# Nanobody substitutions against glycine cleavage system H protein

A glutamate on a strand of glycine cleavage system H protein engages the starting nanobody in distinct ways: it forms a salt bridge with a CDR3 lysine and a hydrogen bond with the backbone of the same loop. All structures and binding effects described here are computed, and none is measured.

Target sequence: MSDIPGDLKFLKSHEWVRIEDNNRAIVGISDHAQNLLGDLVYVELPNIGDHLDAGTTAAVIESVKAASDIYSPVTGKVIEVNTTLSDKPETINEDPYGEGWIMVIEMQAPEEISDLLSPDDYTKVLESDEH

Starting nanobody: QVQLQESGGGLVQPGGSLRLSCAASGSVSNIIYMGWYRQDPGKGRELVALIVINGKTYYAGSVKGRFTISRDNAKNTVYLEMSSLKPEDTAVYYCNARVKIARGIFEDFWGQGTQVTVSS

A model of the two together, with the target as the first chain:
């Protein structure tokens, strides 16, 4: 899948981030990531109010093929979680950039955004077969 | 700790049916899914069927339409109804439970296995 949304930032581990007003960062996994994992069976969401440091595990997803940690792209507090994923984890497979969002973080260090991959840089990651 | 006890294996003719049972005991409230794997001699275990705590089921392509996994939550017991059995279904069948032991930390528990033999 070569369809990389231009308004997102990325981690090498295939998380995407949409930066919004009021220091809100919406986080999910890329279409490439959900394809690698296959059918999702379980999502362990963070708790609202949790503090996350950039690069640490925020959520865990399980598929029929593998388990994967979901890393926080930014330092901040979890203010929303997608509770639909508790009942319908396959929403991530069906709409990874839309309804498949996982969490919203209120950023405490917005300067960290400069450390994230642009869509062009993420495309280079996909071309090198790295995750 | 979770302990798993399988039953229901045996010898059956091609086209026949068997029902496997797996009763879970111990720290069962932390199970996130249970399933069945099978293993031919000299090969690794392959997934047969899986049932998530929310009731969603998944099947290997080779058994889809012939096998049905189900769960009795009151008894913490998972069943595998096997029908239209073929010689290639011959294997040791293992019950598996995936358990959340701490935040972000999971562990697999396995039964001792039950032999299913499909032979005329």
């Amino acid at each position: 899948m070569s369809d990389i949304p231009g308004d997102l930032k990325f981690l090498k581990s295939h998380e995407w981030v949409r930066i919004e007003d009021n220091n809100r960062a919406i986080v999910g996994i890329s279409d490439h990531a959900q394809n690698l994992l296959g059918d999702l069976v379980y999502v362990e969401l963070p708790n609202i109010g949790d503090h996350l440091d950039a690069g640490t595990t925020a959520a865990v997803i399980e598929s029929v093929k593998a388990a994967s940690d979901i890393y926080s792209p930014v330092t901040g507090k979890v203010i929303e979680v997608n509770t639909t994923l508790s009942d319908k984890p396959e929403t991530i497979n069906e709409d990874p950039y839309g309804e498949g969002w996982i969490m919203v973080i209120e950023m405490q260090a917005p300067e960290e955004i400069s450390d994230l991959l642009s869509p062009d840089d993420y495309t280079k990651v996909l071309e090198s077969d790295e995750h | 700790q979770v302990q798993l006890q399988e039953s229901g294996g045996g010898l059956v003719q091609p086209g026949g049916s068997l029902r496997l049972s797996c009763a879970a005991s111990g720290s069962v409230s932390n199970i996130i899914y249970m399933g069945w794997y099978r293993q031919d001699p000299g090969k690794g275990r392959e997934l047969v069927a899986l049932i998530v705590i929310n009731g969603k089921t998944y099947y290997a392509g080779s058994v889809k339409g012939r096998f049905t996994i189900s769960r009795d939550n009151a008894k913490n017991t998972v069943y595998l109804e096997m029908s239209s059995l073929k010689p290639e279904d011959t294997a040791v069948y293992y019950c598996n439970a995936r358990v959340k032991i701490a935040r972000g930390i999971f562990e697999d528990f396995w039964g001792q296995g039950t032999q299913v033999t499909v032979s005329s």

Numbering runs sequentially along each chain, with no antibody scheme. The glutamate is target Glu44, and the site extends across Val41, Tyr42 and Val60 to the acidic Asp50, Glu62 and Glu90. Each round modifies the template, the best design so far, and is compared with it.

## Round 1: N30G+G104Y

The binder carrying N30G+G104Y is predicted to far outperform the starting design, and it becomes the template. Binder position 30 makes no steady contact before or after. In CDR3, Tyr104 keeps the glycine's backbone hydrogen bond to target Glu44, lies against Glu44, Thr57, Ala58, Ala59 and Val60, and hydrogen bonds to the Ala58 backbone. Covering this surface plausibly helps, although the substitutions are not tested separately.

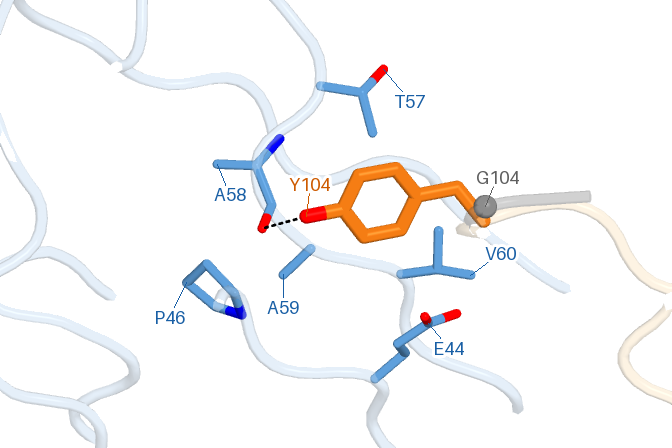
G104Y is shown with the old residue in gray, the new side chain in orange and target residues, including Glu44, Thr57, Ala58 and Val60, in blue. Only one of the repeated predictions is pictured each time, with dashes for its possible hydrogen bonds; a bond that most other predictions lack is treated as absent in the text.

## Round 2: K56W+Y58F

Set against the template, K56W+Y58F has inferior predicted binding. In CDR2, Trp56 rests against target Glu90 but cannot form the lysine's salt bridge. Phe58 lacks the tyrosine hydroxyl and loses the hydrogen bond to the target's Leu40 backbone, along with contacts to Asp39 and Val41, leaving only Val64. Either change could account for the decline.

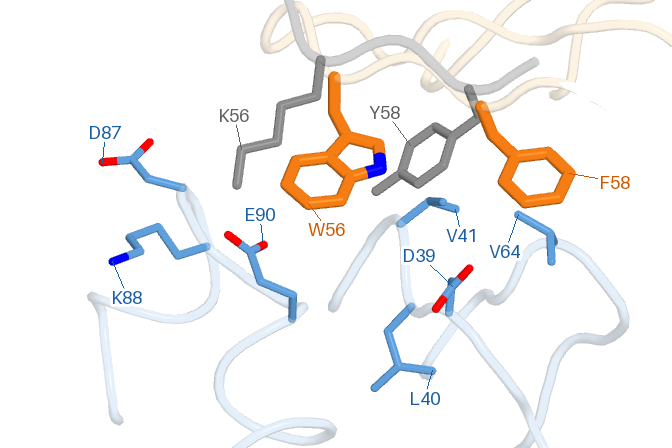
K56W+Y58F is shown with target Asp39, Leu40, Val41, Val64 and Glu90.

## Round 3: I32V+R103S

I32V+R103S is expected to leave the nanobody binding less tightly. The shorter Val32 in CDR1 still reaches target Tyr42 but no longer Glu62. In CDR3, Ser103 gives up the arginine's salt bridge to target Asp50 and only grazes Glu44. Elsewhere, binder Val52 loses target Val41, while binder Tyr33 gains a hydrogen bond to Glu62 and binder Leu47 meets Val64, apparently without compensating.

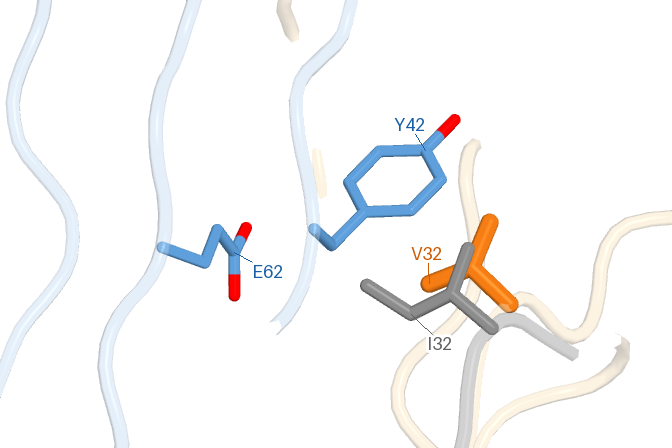
I32V is shown with target Tyr42 and Glu62.

## Round 4: Y58L+K100D

Under Y58L+K100D, predicted affinity goes down sharply. The variant cannot be placed reliably on the target, so its contacts are unknown. Binder Asp100 would bring a negative charge to where lysine pairs with target Glu44, and binder Leu58 lacks the ring and hydroxyl used around target Leu40 and Val41.

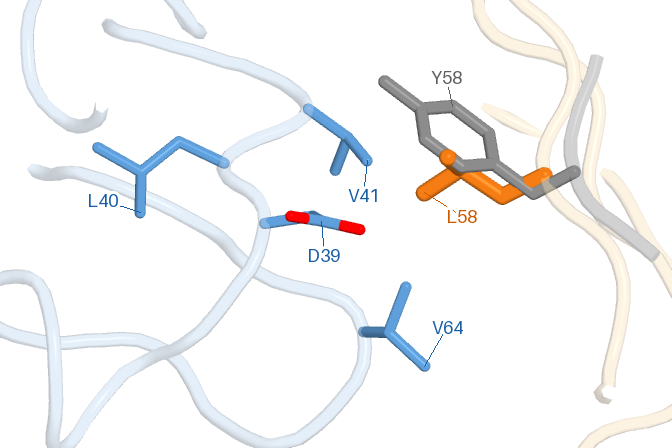
Y58L is shown with target Asp39, Leu40, Val41 and Val64.

## Round 5: K56E+Y58V

For K56E+Y58V, binding is expected to fall steeply. Binder Glu56 sits close to target Glu90, replacing a salt bridge with probable repulsion. The small Val58 of the binder retains target Val64 but loses Asp39, Val41 and the hydrogen bond to Leu40.

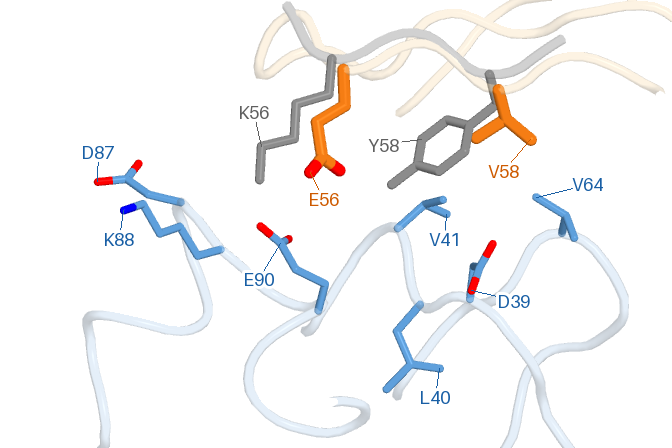
K56E+Y58V is shown with target Asp39, Leu40, Val41, Val64 and Glu90.

## Round 6: V52P

The binder carrying V52P outperforms the template in modelled binding and replaces it. In CDR2, Pro52 only brushes target Val41, where valine sat more closely. Around it, binder Leu50 gains Val41, binder Leu47 gains Val64, and binder Asn54 hydrogen bonds to the Ser86 backbone. However, binder Lys56 loses its salt bridge, and Tyr58 loses its hold on target Leu40 and Val41. This mixed exchange does not clearly explain the gain; proline may restrict the loop to a favorable shape.

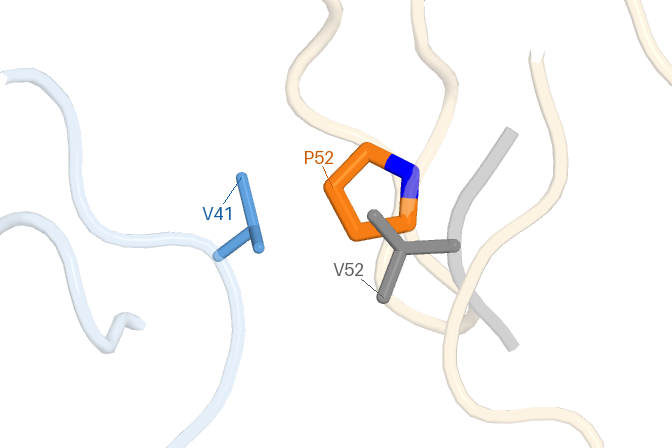
V52P is shown with target Val41.

## Round 7: F106Y

Compared with the template, F106Y has superior predicted binding and is carried forward. This CDR3 ring stays against target Tyr42 and Val60, and exchanges contact with Glu62 for contact and a hydrogen bond with Glu44. The added hydroxyl probably suits a spot where nonpolar surface borders a carboxylate.

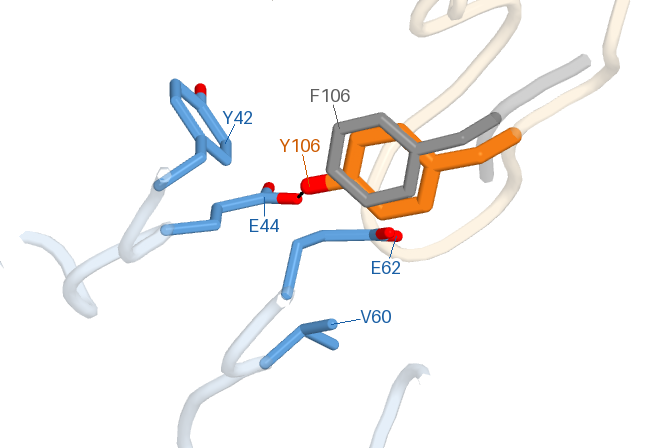
F106Y is shown with target Tyr42, Glu44, Val60 and Glu62.

## Round 8: Y33H+L50P

Y33H+L50P is predicted to leave the nanobody binding much less tightly. Binder Tyr33 in CDR1 and Leu50 in CDR2 both lean on target Val41, whereas His33 scarcely reaches it and Pro50 meets Val64 instead. Binder Asn54 also loses its hydrogen bond to target Ser86. Uncovering Val41 may be costly, and proline may distort the local backbone.

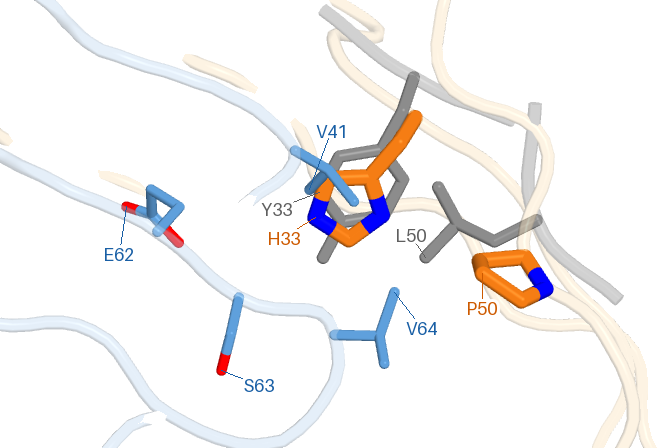
Y33H+L50P is shown with target Val41, Glu62, Ser63 and Val64.

## Round 9: Y104D

Under Y104D, computed affinity goes down markedly, and no dependable bound arrangement emerges. Aspartate removes the CDR3 ring that covers the target from Thr57 to Val60. It would also place a carboxylate near target Glu44 and against largely nonpolar surface, both likely penalties.

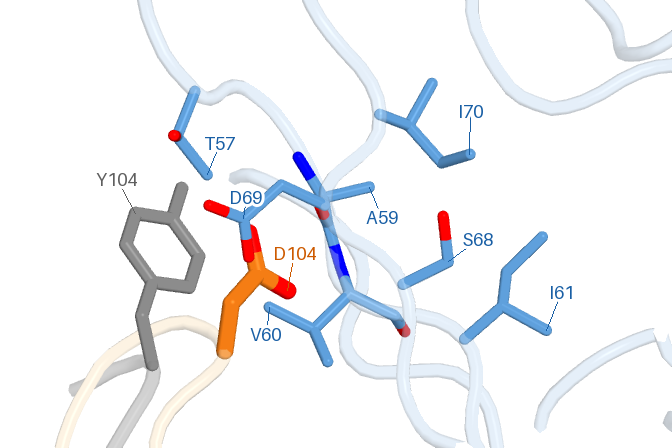
Y104D is laid onto the earlier design's pose, with target residues including Thr57, Ala59, Val60 and Asp69.

## Round 10: Y104H

For Y104H, binding is expected to hold about level, and the template keeps tyrosine. Binder His104 preserves the backbone hydrogen bond to target Glu44 and contact with Thr57 and Val60. The tyrosine's other contacts, including its hydrogen bond to target Ala58, therefore seem dispensable when another flat ring takes its place.

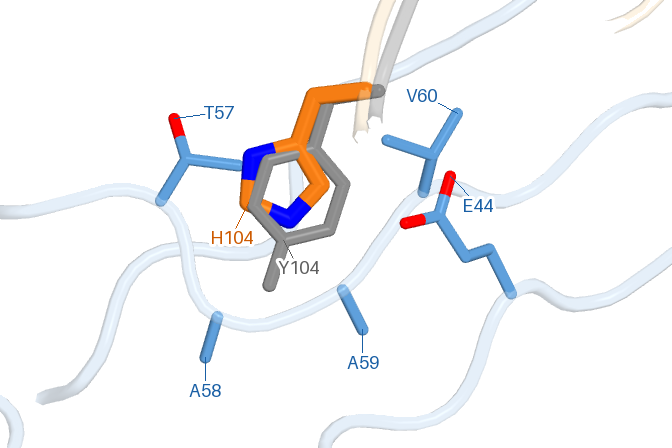
Y104H is shown with target Glu44, Thr57, Ala58, Ala59 and Val60.

## Round 11: L50W+R103N

The binder carrying L50W+R103N is predicted to underperform the template by a wide margin, and its position on the target is uncertain. Tryptophan may be too bulky for the CDR2 space beside target Val41, while neutral Asn103 in CDR3 cannot form the salt bridge to target Asp50.

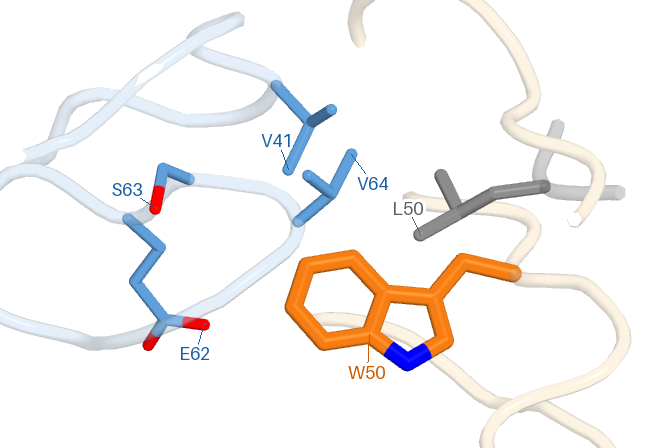
L50W is shown with target Val41, Glu62, Ser63 and Val64.

## Round 12: K56R+Y104L

Set against the template, K56R+Y104L shows inferior computed binding. Binder Arg56 touches target Glu90, as the lysine does. Binder Leu104 keeps the backbone hydrogen bond and most of the packing, but loses target Ala58. Histidine loses Ala58 too without evident cost, so leucine's branched shape or the accompanying arginine is a likelier cause.

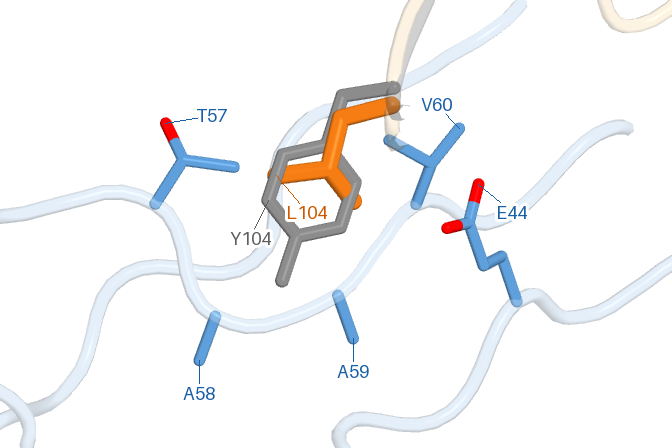
Y104L is shown with target Glu44, Thr57, Ala58, Ala59 and Val60.

## Round 13: K56A+Y104A

K56A+Y104A is expected to leave binding far weaker. Binder Ala56 hardly reaches target Glu90, and binder Ala104 retains only the backbone hydrogen bond to Glu44. That bond appears insufficient to offset the removal of both long side chains.

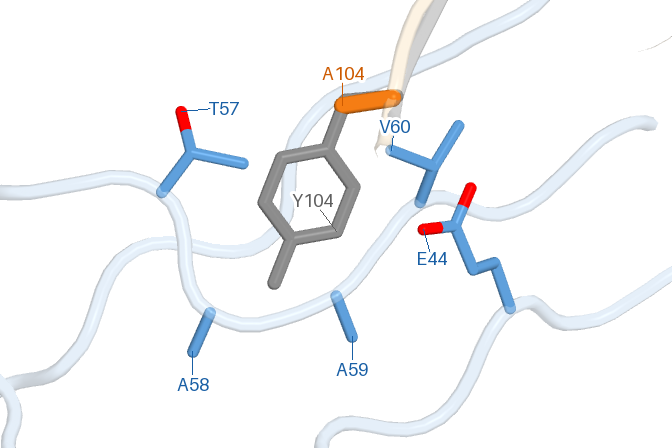
Y104A is shown with target Glu44, Thr57, Ala58, Ala59 and Val60.

## Round 14: Y33F+M34T

Under Y33F+M34T, predicted affinity goes up, and both CDR1 substitutions enter the template. Phe33 sits against target Val41 as tyrosine does, and binder position 34 has no persistent contact in either form. The contact changes lie in CDR2: Ile53 meets target Tyr42, Lys56 regains its salt bridge to Glu90, and Asn54 moves its hydrogen bond from the backbone of target Ser86 to that of Asp87. The benefit may thus be indirect, and it cannot be assigned to either substitution.

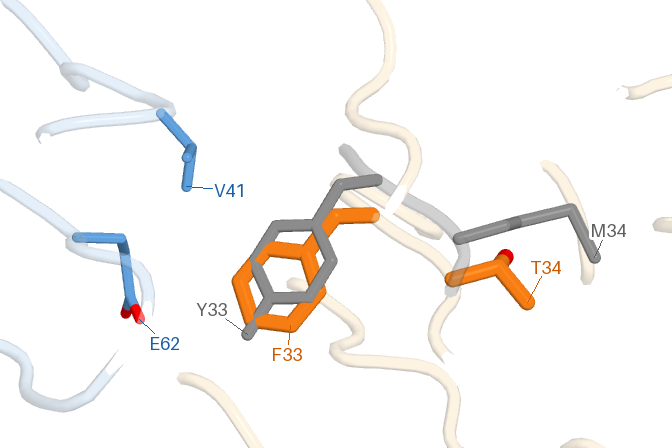
Y33F+M34T is shown with target Val41 and Glu62.

## Round 15: F33A+Y58I

For F33A+Y58I, modelled binding falls heavily, with no trustworthy structure for the complex. The substitutions remove the CDR1 and CDR2 rings that contact target Val41, along with the hydroxyl available to the Leu40 backbone. The smaller side chains probably leave this patch poorly covered.

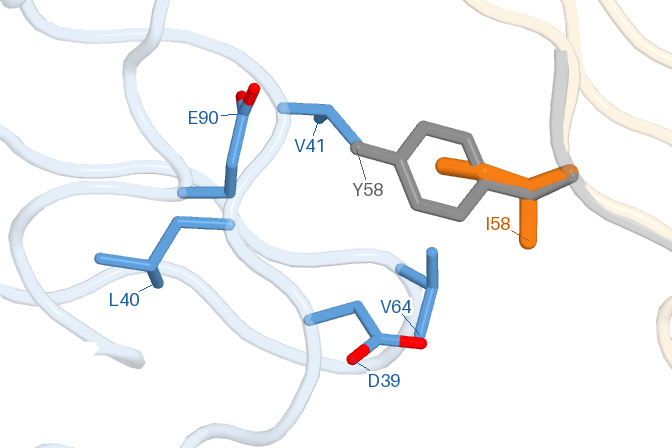
Y58I is laid onto the earlier design's pose, with target Asp39, Leu40, Val41 and Val64.

## Round 16: Y106V

The binder carrying Y106V falls far short of the template in predicted binding. Val106 in CDR3 touches only target Glu62, giving up Tyr42, Val60 and the hydrogen bond to Glu44. Binder Ile32 also loses contact with Glu62. Valine seems too short to span the surface that the ring covers.

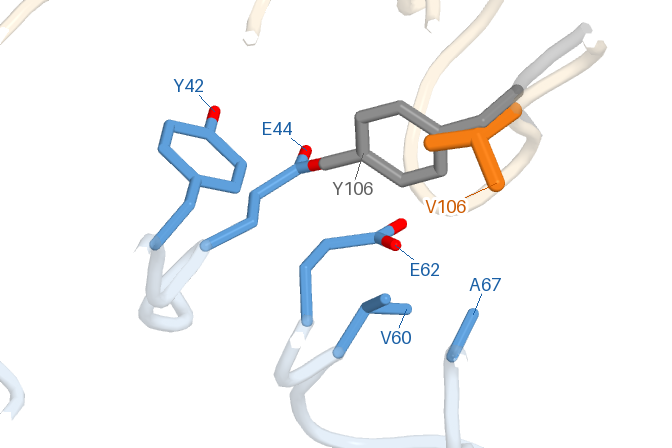
Y106V is shown with target Tyr42, Glu44, Val60 and Glu62.

## The design with N30G+Y33F+M34T+V52P+G104Y+F106Y

The best design overall is the template from round 14. It is predicted to bind far better than the starting nanobody, and its interface is modelled with confidence.

Final nanobody: QVQLQESGGGLVQPGGSLRLSCAASGSVSGIIFTGWYRQDPGKGRELVALIPINGKTYYAGSVKGRFTISRDNAKNTVYLEMSSLKPEDTAVYYCNARVKIARYIYEDFWGQGTQVTVSS

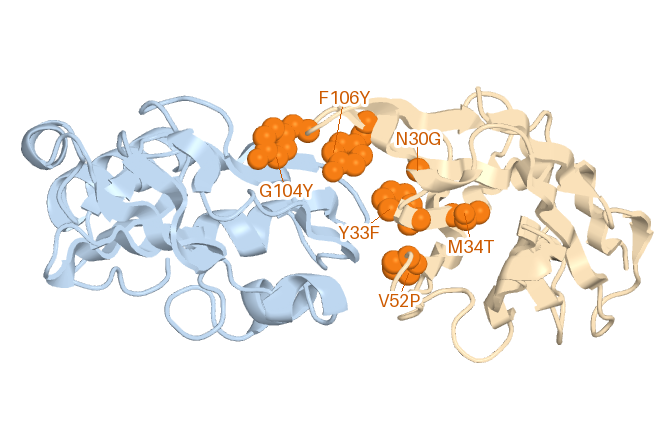
The whole final complex is shown with the target in pale blue, the binder in pale orange and the side chains that differ from the start as orange spheres.

## What the predictions favor

In CDR3, the predictions favor rings over the target's strands. Binder position 104 suits tyrosine or histidine against target Thr57 and Val60. At binder position 106, tyrosine does best, covering target Tyr42 and Val60 while hydrogen bonding to Glu44.

Around target Val41, the favored binder presents nonpolar Phe33, Leu50 and Pro52, plus Tyr58, which also bonds to the target backbone. Binder Ile32 and Ile53 contact target Tyr42. Basic side chains complement the acidic site: binder Lys56, Arg98, Lys100 and Arg103 pair with target Glu90, Glu62, Glu44 and Asp50, respectively.

The clearest choices to avoid in the binder are aspartate at 104 and valine at 106. The predictions also disfavor replacing Tyr58, removing or reversing the positive charges, and placing proline or tryptophan at 50 or histidine or alanine at 33, although that evidence comes only from paired substitutions.